# Fitting a helical minibinder to a DUF3467 protein

A site made mostly of loops poses an awkward chemical problem. Its greasy side chains lie among exposed backbone groups and acidic residues, so a binder has to cover nonpolar surface without stranding polar atoms that were content in water. Here the site belonged to a DUF3467 domain-containing protein from Microbacteriaceae, and the binder was a 77-residue minibinder that approached it with two helices.

Target sequence: MSDNEDPQIQFQVNLPDELELGVFADFASVWHTPNTFVIDFLAVKAPQHPAIDPATGQLHPEQPVLEARVASRVRIPSEQIFPLIQALQQQGEQWLVESGREEPPADWVTNR

Starting binder: NPELTLLFLQIMDVFYKAQEEANRIKARAERRMARAGGEGRERIRREAFRQFDRLFGAEAEAVAALRRAMEEVRRRQ

Modelled complex:
């Protein structure tokens, strides 16, 4: 018999009104310090084309500069990164099933 | 290859414009939700989520078309 004699702990989660619609970002950059992981959710800024010749519309050979702003920075304790990875993997797998796919579209993963 | 670079920058511009529109939808919905009570608030939130879904679906279609154009350029090389 597997008795459930452990205490039951309930987490109550409140979503503040100002967060209901969320923050929009295009991709994330993850880094860490010894005791935290930092997730920067980035939103691209308008692309700048400093090398476009206005007379011809041709792109000059200089590399364009792409800028992004940090739309939100979240810091979590180091011990939480692996549960987060697992949660992300589970949601990605469920999304694939619901969309009728076995793998993400190839052009999404390598070009973002 | 300047053609590939231009197409990639167009994809980034699609992302940027979708973010701009998403933020406009969000700001409008937040103003309306601040004035609404109970069921009216929830209706506005659902409308906003439907607008986000349409917007980001259209974004995905525009990006896919640009990525196909990039593949065509690569084939010509």
């Amino acid at each position: 018999m597997s008795d459930n004699e452990d205490p039951q702990i309930q987490f109550q989660v409140n979503l503040p009104d100002e967060l209901e619609l969320g923050v929009f970002a295009d991709f994330a950059s993850v880094w860490h310090t010894p005791n935290t992981f930092v997730i920067d959710f980035l939103a691209v800024k308008a692309p700048q084309h400093p090398a476009i010749d206005p007379a011809t519309g041709q792109l000059h050979p200089e590399q364009p500069v792409l800028e992004a702003r940090v739309a939100s920075r979240v810091r979590i304790p180091s011990e939480q990164i692996f549960p987060l990875i697992q949660a992300l993997q589970q949601q990605g797998e469920q999304w694939l099933v619901e969309s009728g796919r076995e793998e993400p579209p190839a052009d999404w993963v390598t070009n973002r | 290859n300047p053609e590939l670079t231009l197409l990639f920058l167009q994809i980034m511009d699609v992302f940027y414009k979708a973010q701009e529109e998403a933020n406009r939808i969000k700001a409008r919905a937040e103003r309306r939700m601040a004035r609404a009570g109970g069921e009216g608030r929830e209706r506005i939130r659902r409308e906003a989520f439907r607008q986000f879904d349409r917007l980001f679906g259209a974004e995905a279609e525009a990006v896919a078309a640009l990525r196909r154009a990039m593949e065509e350029v690569r084939r010509r090389q």

All structures and binding outcomes here were computed, and none was tested by experiment. Each round made one or more substitutions in the incumbent, the best design up to that point.

## Round 1: R45N and F52Y

In this binder, R45N with F52Y sharply reduced predicted binding. On the second helix, F52 had rested against the target's L21 and F24, while R45 only grazed its E20 and L21. The variant had no reliable pose. A hydroxyl may suit that greasy patch poorly, but the two substitutions could not be separated.

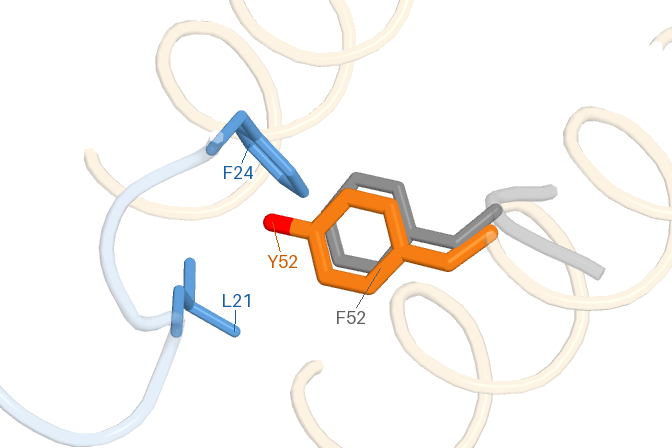
F52Y near the target's L21 and F24, with the old side chain gray, the new one orange and target residues blue. Here and below, any dashes link polar atoms that lie close in one sampled model; the text follows the consensus of the predictions, so the two can differ.

## Round 2: K26L and A29G

Carrying K26L and A29G, the binder was predicted to be badly impaired. Its K26 had lain against the target's L21 and F24 and hydrogen-bonded to the backbone of target G22; its A29 had brushed L21. Leucine cannot make that bond, and glycine tends to loosen a helix. Either might explain why no convincing complex emerged.

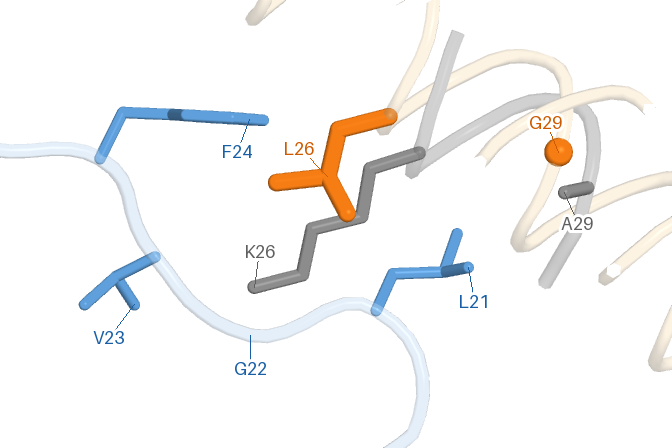
K26L and A29G beside target residues L21 through F24.

## Round 3: L9Y, N23P and F49L

As a result of L9Y, N23P and F49L, much predicted affinity was lost. The binder's L9 and F49 had touched the target's P64 and L21, respectively, while N23 made only glancing contact. No dependable pose remained. Proline in the middle of the first helix was a plausible culprit, though it was never tried alone.

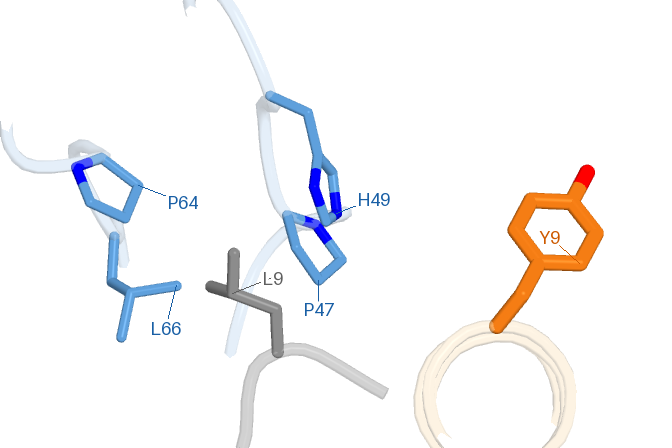
L9Y, with the variant laid onto the earlier design's pose, near the target's P47, H49, P64 and L66.

## Round 4: R67H

The R67H variant's modelled binding was on par with the incumbent's. Arginine, on the second helix, had contacted the target's D107 and N111 and hydrogen-bonded to the D107 backbone. The shorter histidine scarcely reached D107, suggesting that this bond contributed little. The binder kept R67.

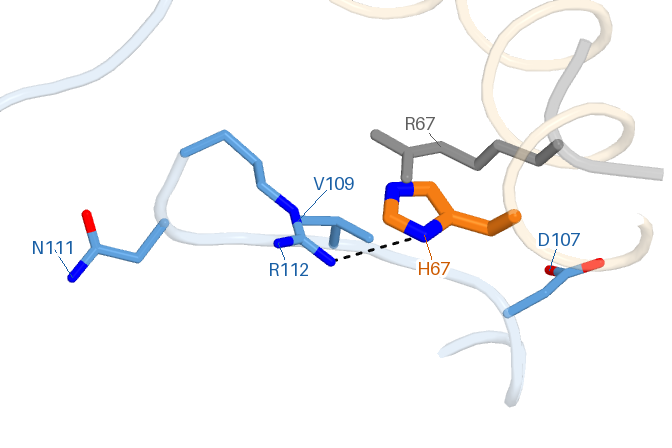
R67H near the target's D107, V109, N111 and R112.

## Round 5: A22Y

With A22Y, the binder outperformed the incumbent in prediction. Alanine had touched only the target's F24. Tyrosine lay against both V23 and F24 and hydrogen-bonded to the backbone of L21, apparently meeting this loop's nonpolar and polar needs together. Nearby contacts shifted, and the binder's Q19 lost its hydrogen bond to target D26. This became the incumbent.

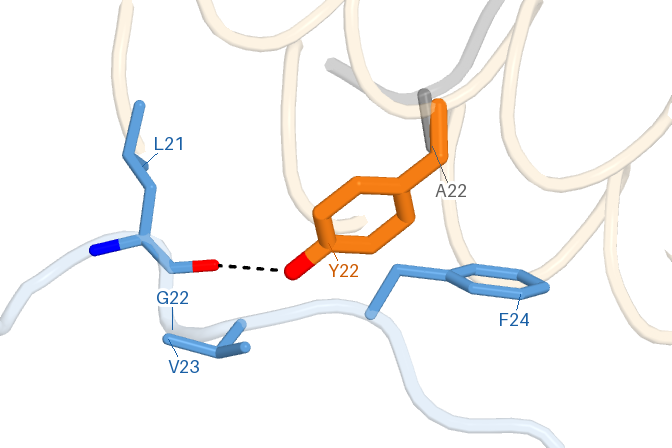
A22Y against target residues L21 through F24.

## Round 6: Y22G, K26V and F56D

The variant with Y22G, K26V and F56D lost predicted affinity and had no trustworthy pose. It gave up the hydrogen bonds from binder Y22 and K26 to the target's backbone, and put a charge where F56 had covered the target's F24. Any of these could have hurt, and the incumbent stayed.

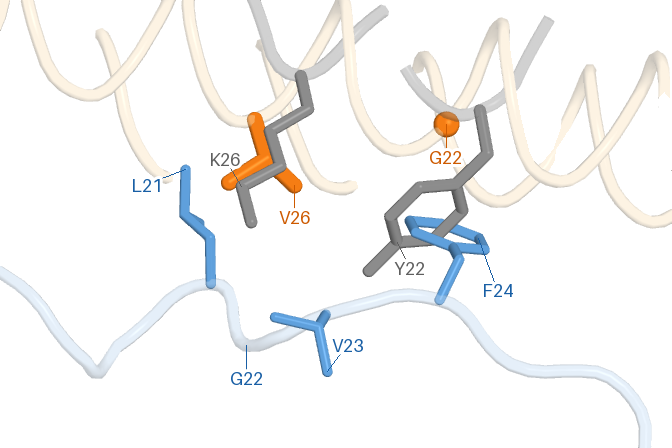
K26V and Y22G beside target residues L21 through F24.

## Round 7: R45H

In this binder, R45H greatly reduced predicted binding. The incumbent's R45 lay against the target's E20 and formed a salt bridge with it, whereas the variant could not be placed confidently. Histidine is shorter and mostly neutral, so lost reach and charge near an acidic helix probably contributed.

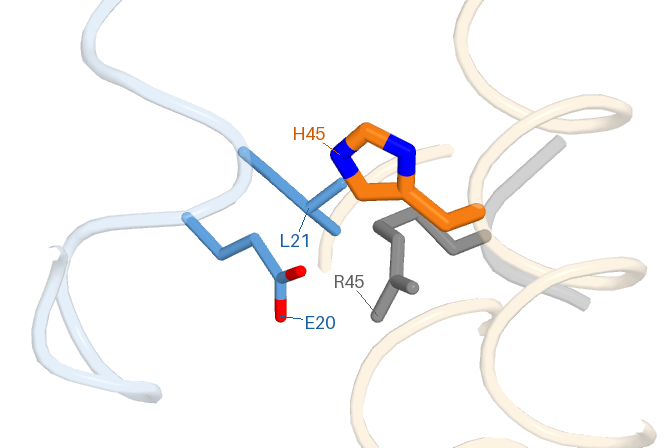
R45H near the target's E20 and L21.

## Round 8: Y16Q, K26R and F49W

Carrying Y16Q, K26R and F49W, the binder was severely impaired in modelled binding. Its Y16 had covered the target's K45 and A46, its K26 had bonded to the G22 backbone, and its F49 had met E20 and L21. Removing one ring while enlarging two other side chains may have spoiled the fit, but no clear pose was available to show how.

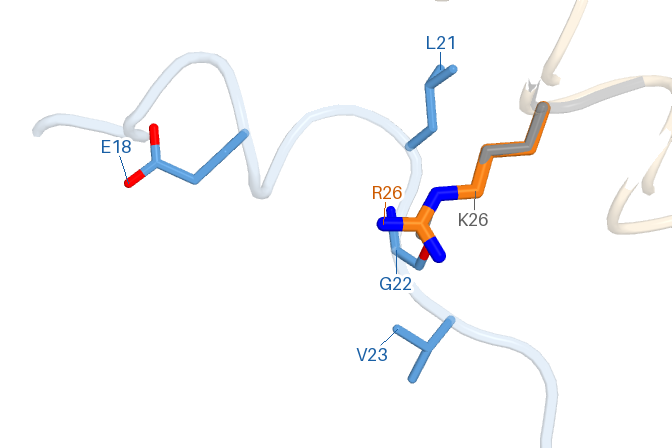
K26R near the target's E18, L21, G22 and V23.

## Round 9: Y16F, R45N and F49Y

With Y16F, R45N and F49Y, predicted affinity fell steeply, and again no pose was credible. The binder lost a hydroxyl near the target's K45 and A46, gained one near L21, and gave up the arginine that paired with E20. Position 45 was a reasonable suspect, since replacing it alone had already been costly.

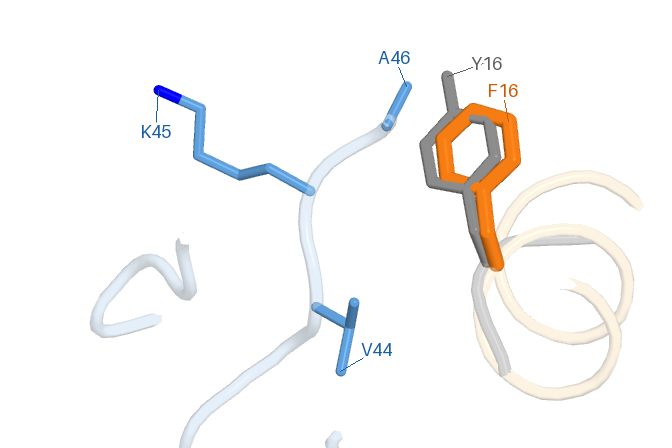
Y16F beside the target's V44, K45 and A46.

## Round 10: T5E and F49V

The variant with T5E and F49V was expected to bind about as well as the incumbent, and was not kept. Glutamate at binder position 5 only skimmed the target, as threonine had. Valine gave up phenylalanine's contacts with the target's E20 and L21, and binder R45 lost its salt bridge too. The ring therefore looked dispensable here, and the bridge alone seemed insufficient to explain the R45H result.

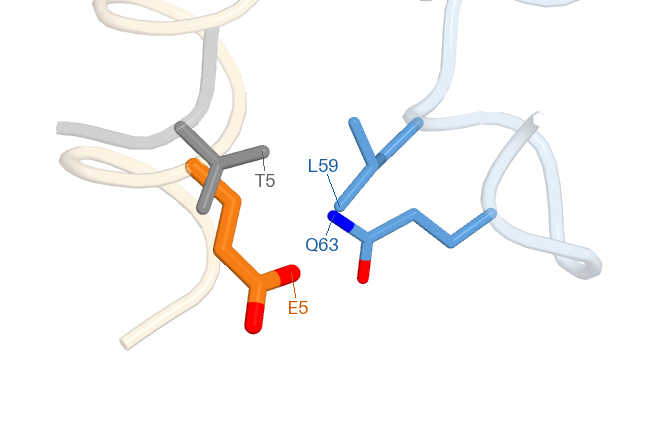
T5E near the target's L59 and Q63.

## Round 11: L9F, M12I and E71D

With L9F, M12I and E71D, the binder surpassed the incumbent in predicted binding. Position 9 traded the target's A51 and L66 for H49, P50 and P64. Isoleucine kept methionine's contact with target L66 and added V44 and P47, while neither acid at binder position 71 held a steady contact.

Better packing on this proline-rich surface was the likely reason, although no substitution was isolated. All three were carried forward, despite the loss of the binder's R45 salt bridge.

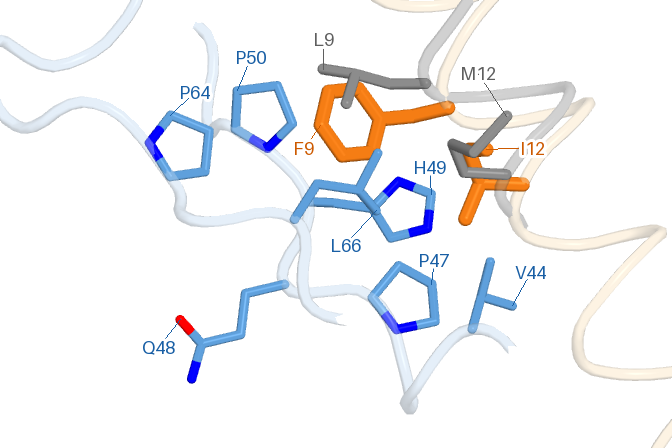
L9F and M12I among target residues including V44, P47, H49, P50, P64 and L66.

## Round 12: F9W and Y16F

The variant with F9W and Y16F kept about the same predicted affinity. Tryptophan still met the target's H49 and P64, exchanging P50 for P47 and A51. Phenylalanine at binder position 16 held the target's K45 and A46 but let go of V44 and P47. The changes may have offset each other or simply been tolerated, and neither was retained.

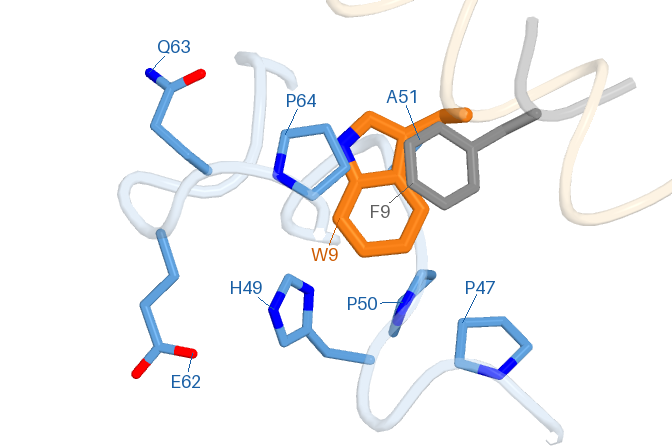
F9W near target residues including P47, H49, A51 and P64.

## Round 13: Y22A

In this binder, Y22A reduced predicted binding. Alanine still touched the target's F24 but lost V23 and the hydrogen bond to the L21 backbone. Binder K26 and F52 moved onto F24, evidently without making up the difference. The reversal supported keeping tyrosine.

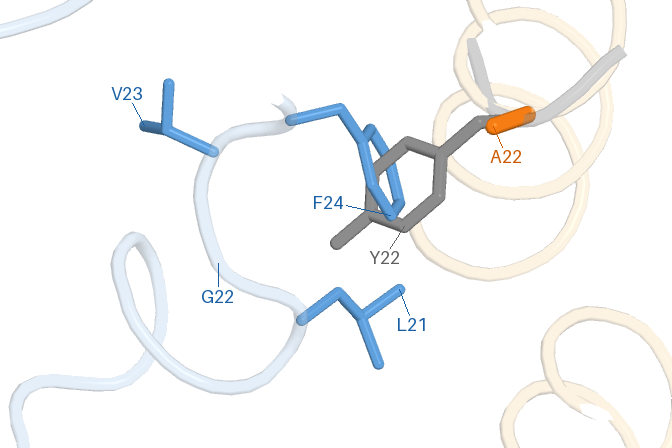
Y22A beside target residues L21 through F24.

## Round 14: F15R

Carrying F15R, the binder was heavily impaired in computed binding. Phenylalanine had pressed against the target's D26 and V44. Arginine might seem a natural partner for the aspartate, yet no well-defined complex formed. The position probably needed a flat, nonpolar surface more than a complementary charge.

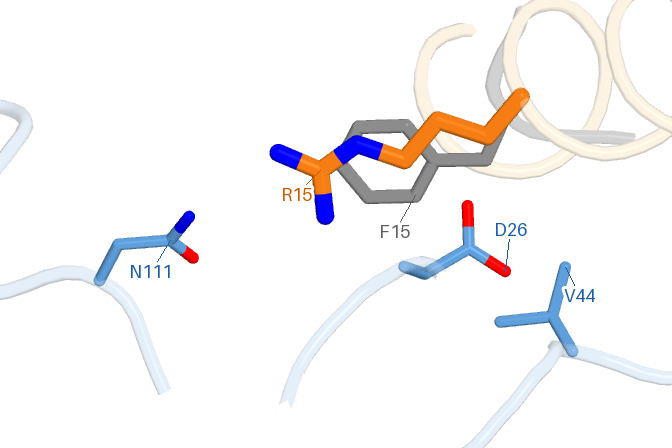
F15R near the target's D26, V44 and N111.

## Round 15: F9Y

As a result of F9Y, predicted affinity was gained. The ring stayed against the target's H49 and P64 and exchanged P50 for A51, while binder T5 and F8 also settled onto P64. Tyrosine seemed to seat this end of the helix better, and it entered the incumbent. The setback with L9Y in round 3 thus more likely reflected its companions or the earlier background.

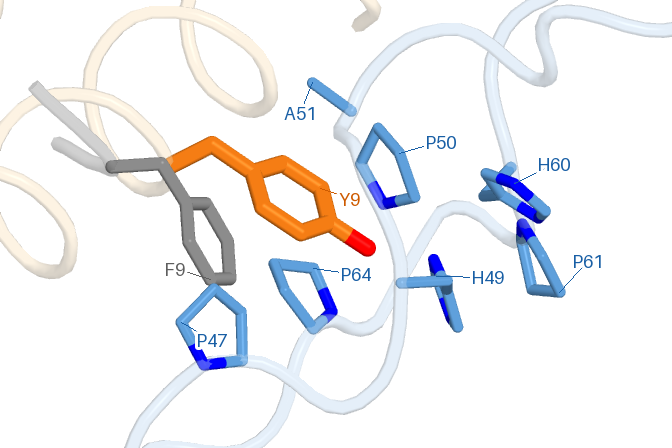
F9Y among target residues including H49, P50, A51 and P64.

## Round 16: L6F, Y9N and R41H

The variant with L6F, Y9N and R41H had far weaker modelled binding than the incumbent. Phenylalanine lost leucine's hold on the target's L59, and asparagine hardly touched the surface that tyrosine had covered. Histidine replaced arginine's salt bridges to target D17 and E20 with a hydrogen bond to E20, and binder R45 lost its own bridge. Both ends of the interface loosened, so no single substitution could be blamed.

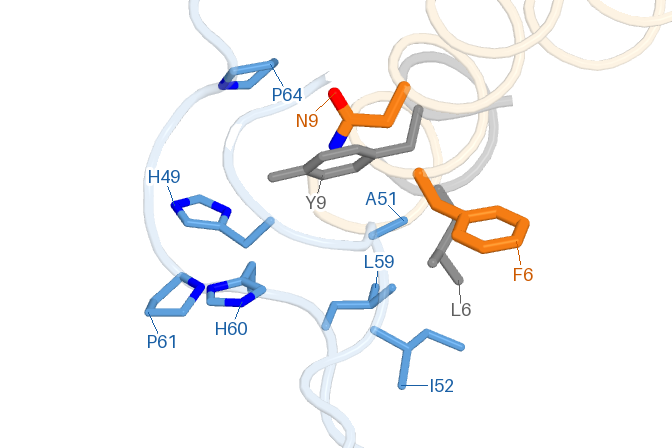
Y9N and L6F near target residues including H49, A51, L59 and P64.

## Round 17: D13E and Q19N

With D13E and Q19N, the binder bettered the incumbent in prediction, and both were kept. Neither acid at binder position 13 contacted the target steadily. Asparagine preserved glutamine's contact with target F24 but dropped its hydrogen bonds to R69 and the V44 backbone. Elsewhere, binder Y16 gained target P47, and binder Y22 gained target G22. These contacts did not clearly explain the improvement.

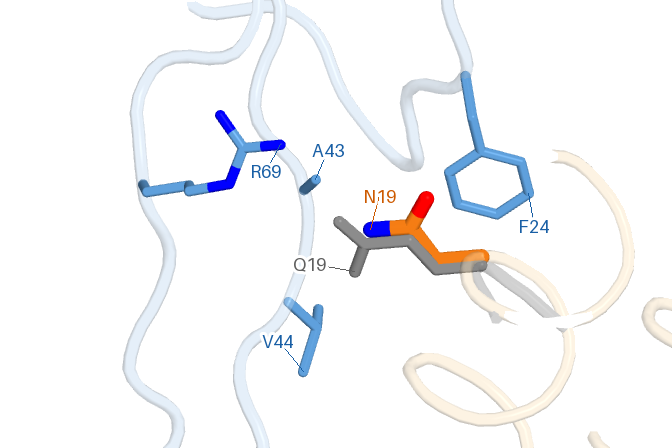
Q19N near the target's F24, A43, V44 and R69.

## What this target wants

The best design came from round 17 and carried L9Y, M12I, D13E, Q19N, A22Y and E71D. It had a confidently modelled interface and was predicted to bind far better than the starting binder.

Final binder: NPELTLLFYQIIEVFYKANEEYNRIKARAERRMARAGGEGRERIRREAFRQFDRLFGAEAEAVAALRRAMDEVRRRQ

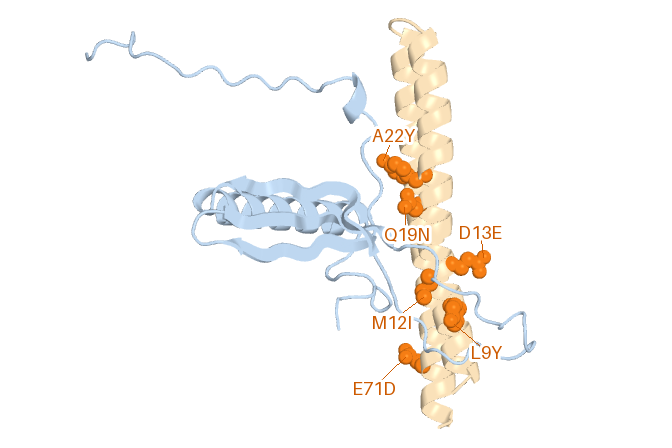
The final complex, with the target pale blue, the binder pale orange and side chains that differ from the start as orange spheres.

The predictions favored aromatic side chains along the binder's first helix. Y22 covered the target's V23 and F24 while bonding to the L21 backbone. Y9 lay among the target's P47, A51 and P64, and hydrogen-bonded to H49 in the final model. Between them, F15 was worth preserving against the target's D26 and V44. Isoleucine at 12 and a ring at 16 also fit, on less direct evidence.

On the second helix, the models favored keeping R45 near the target's acidic helix. Binder R41 paired with the same acids, F52 and F56 covered the target's L21 and F24, and K26 on the first helix bonded to its backbone, though none of these was changed alone. Binder positions 5, 49 and 67 showed some tolerance.

The clearest things to avoid, by these predictions, were shrinking the binder's Y22, putting arginine in place of F15, and swapping R45 for histidine. Proline or glycine within the first helix also appeared only in variants that fared worse, always alongside other substitutions.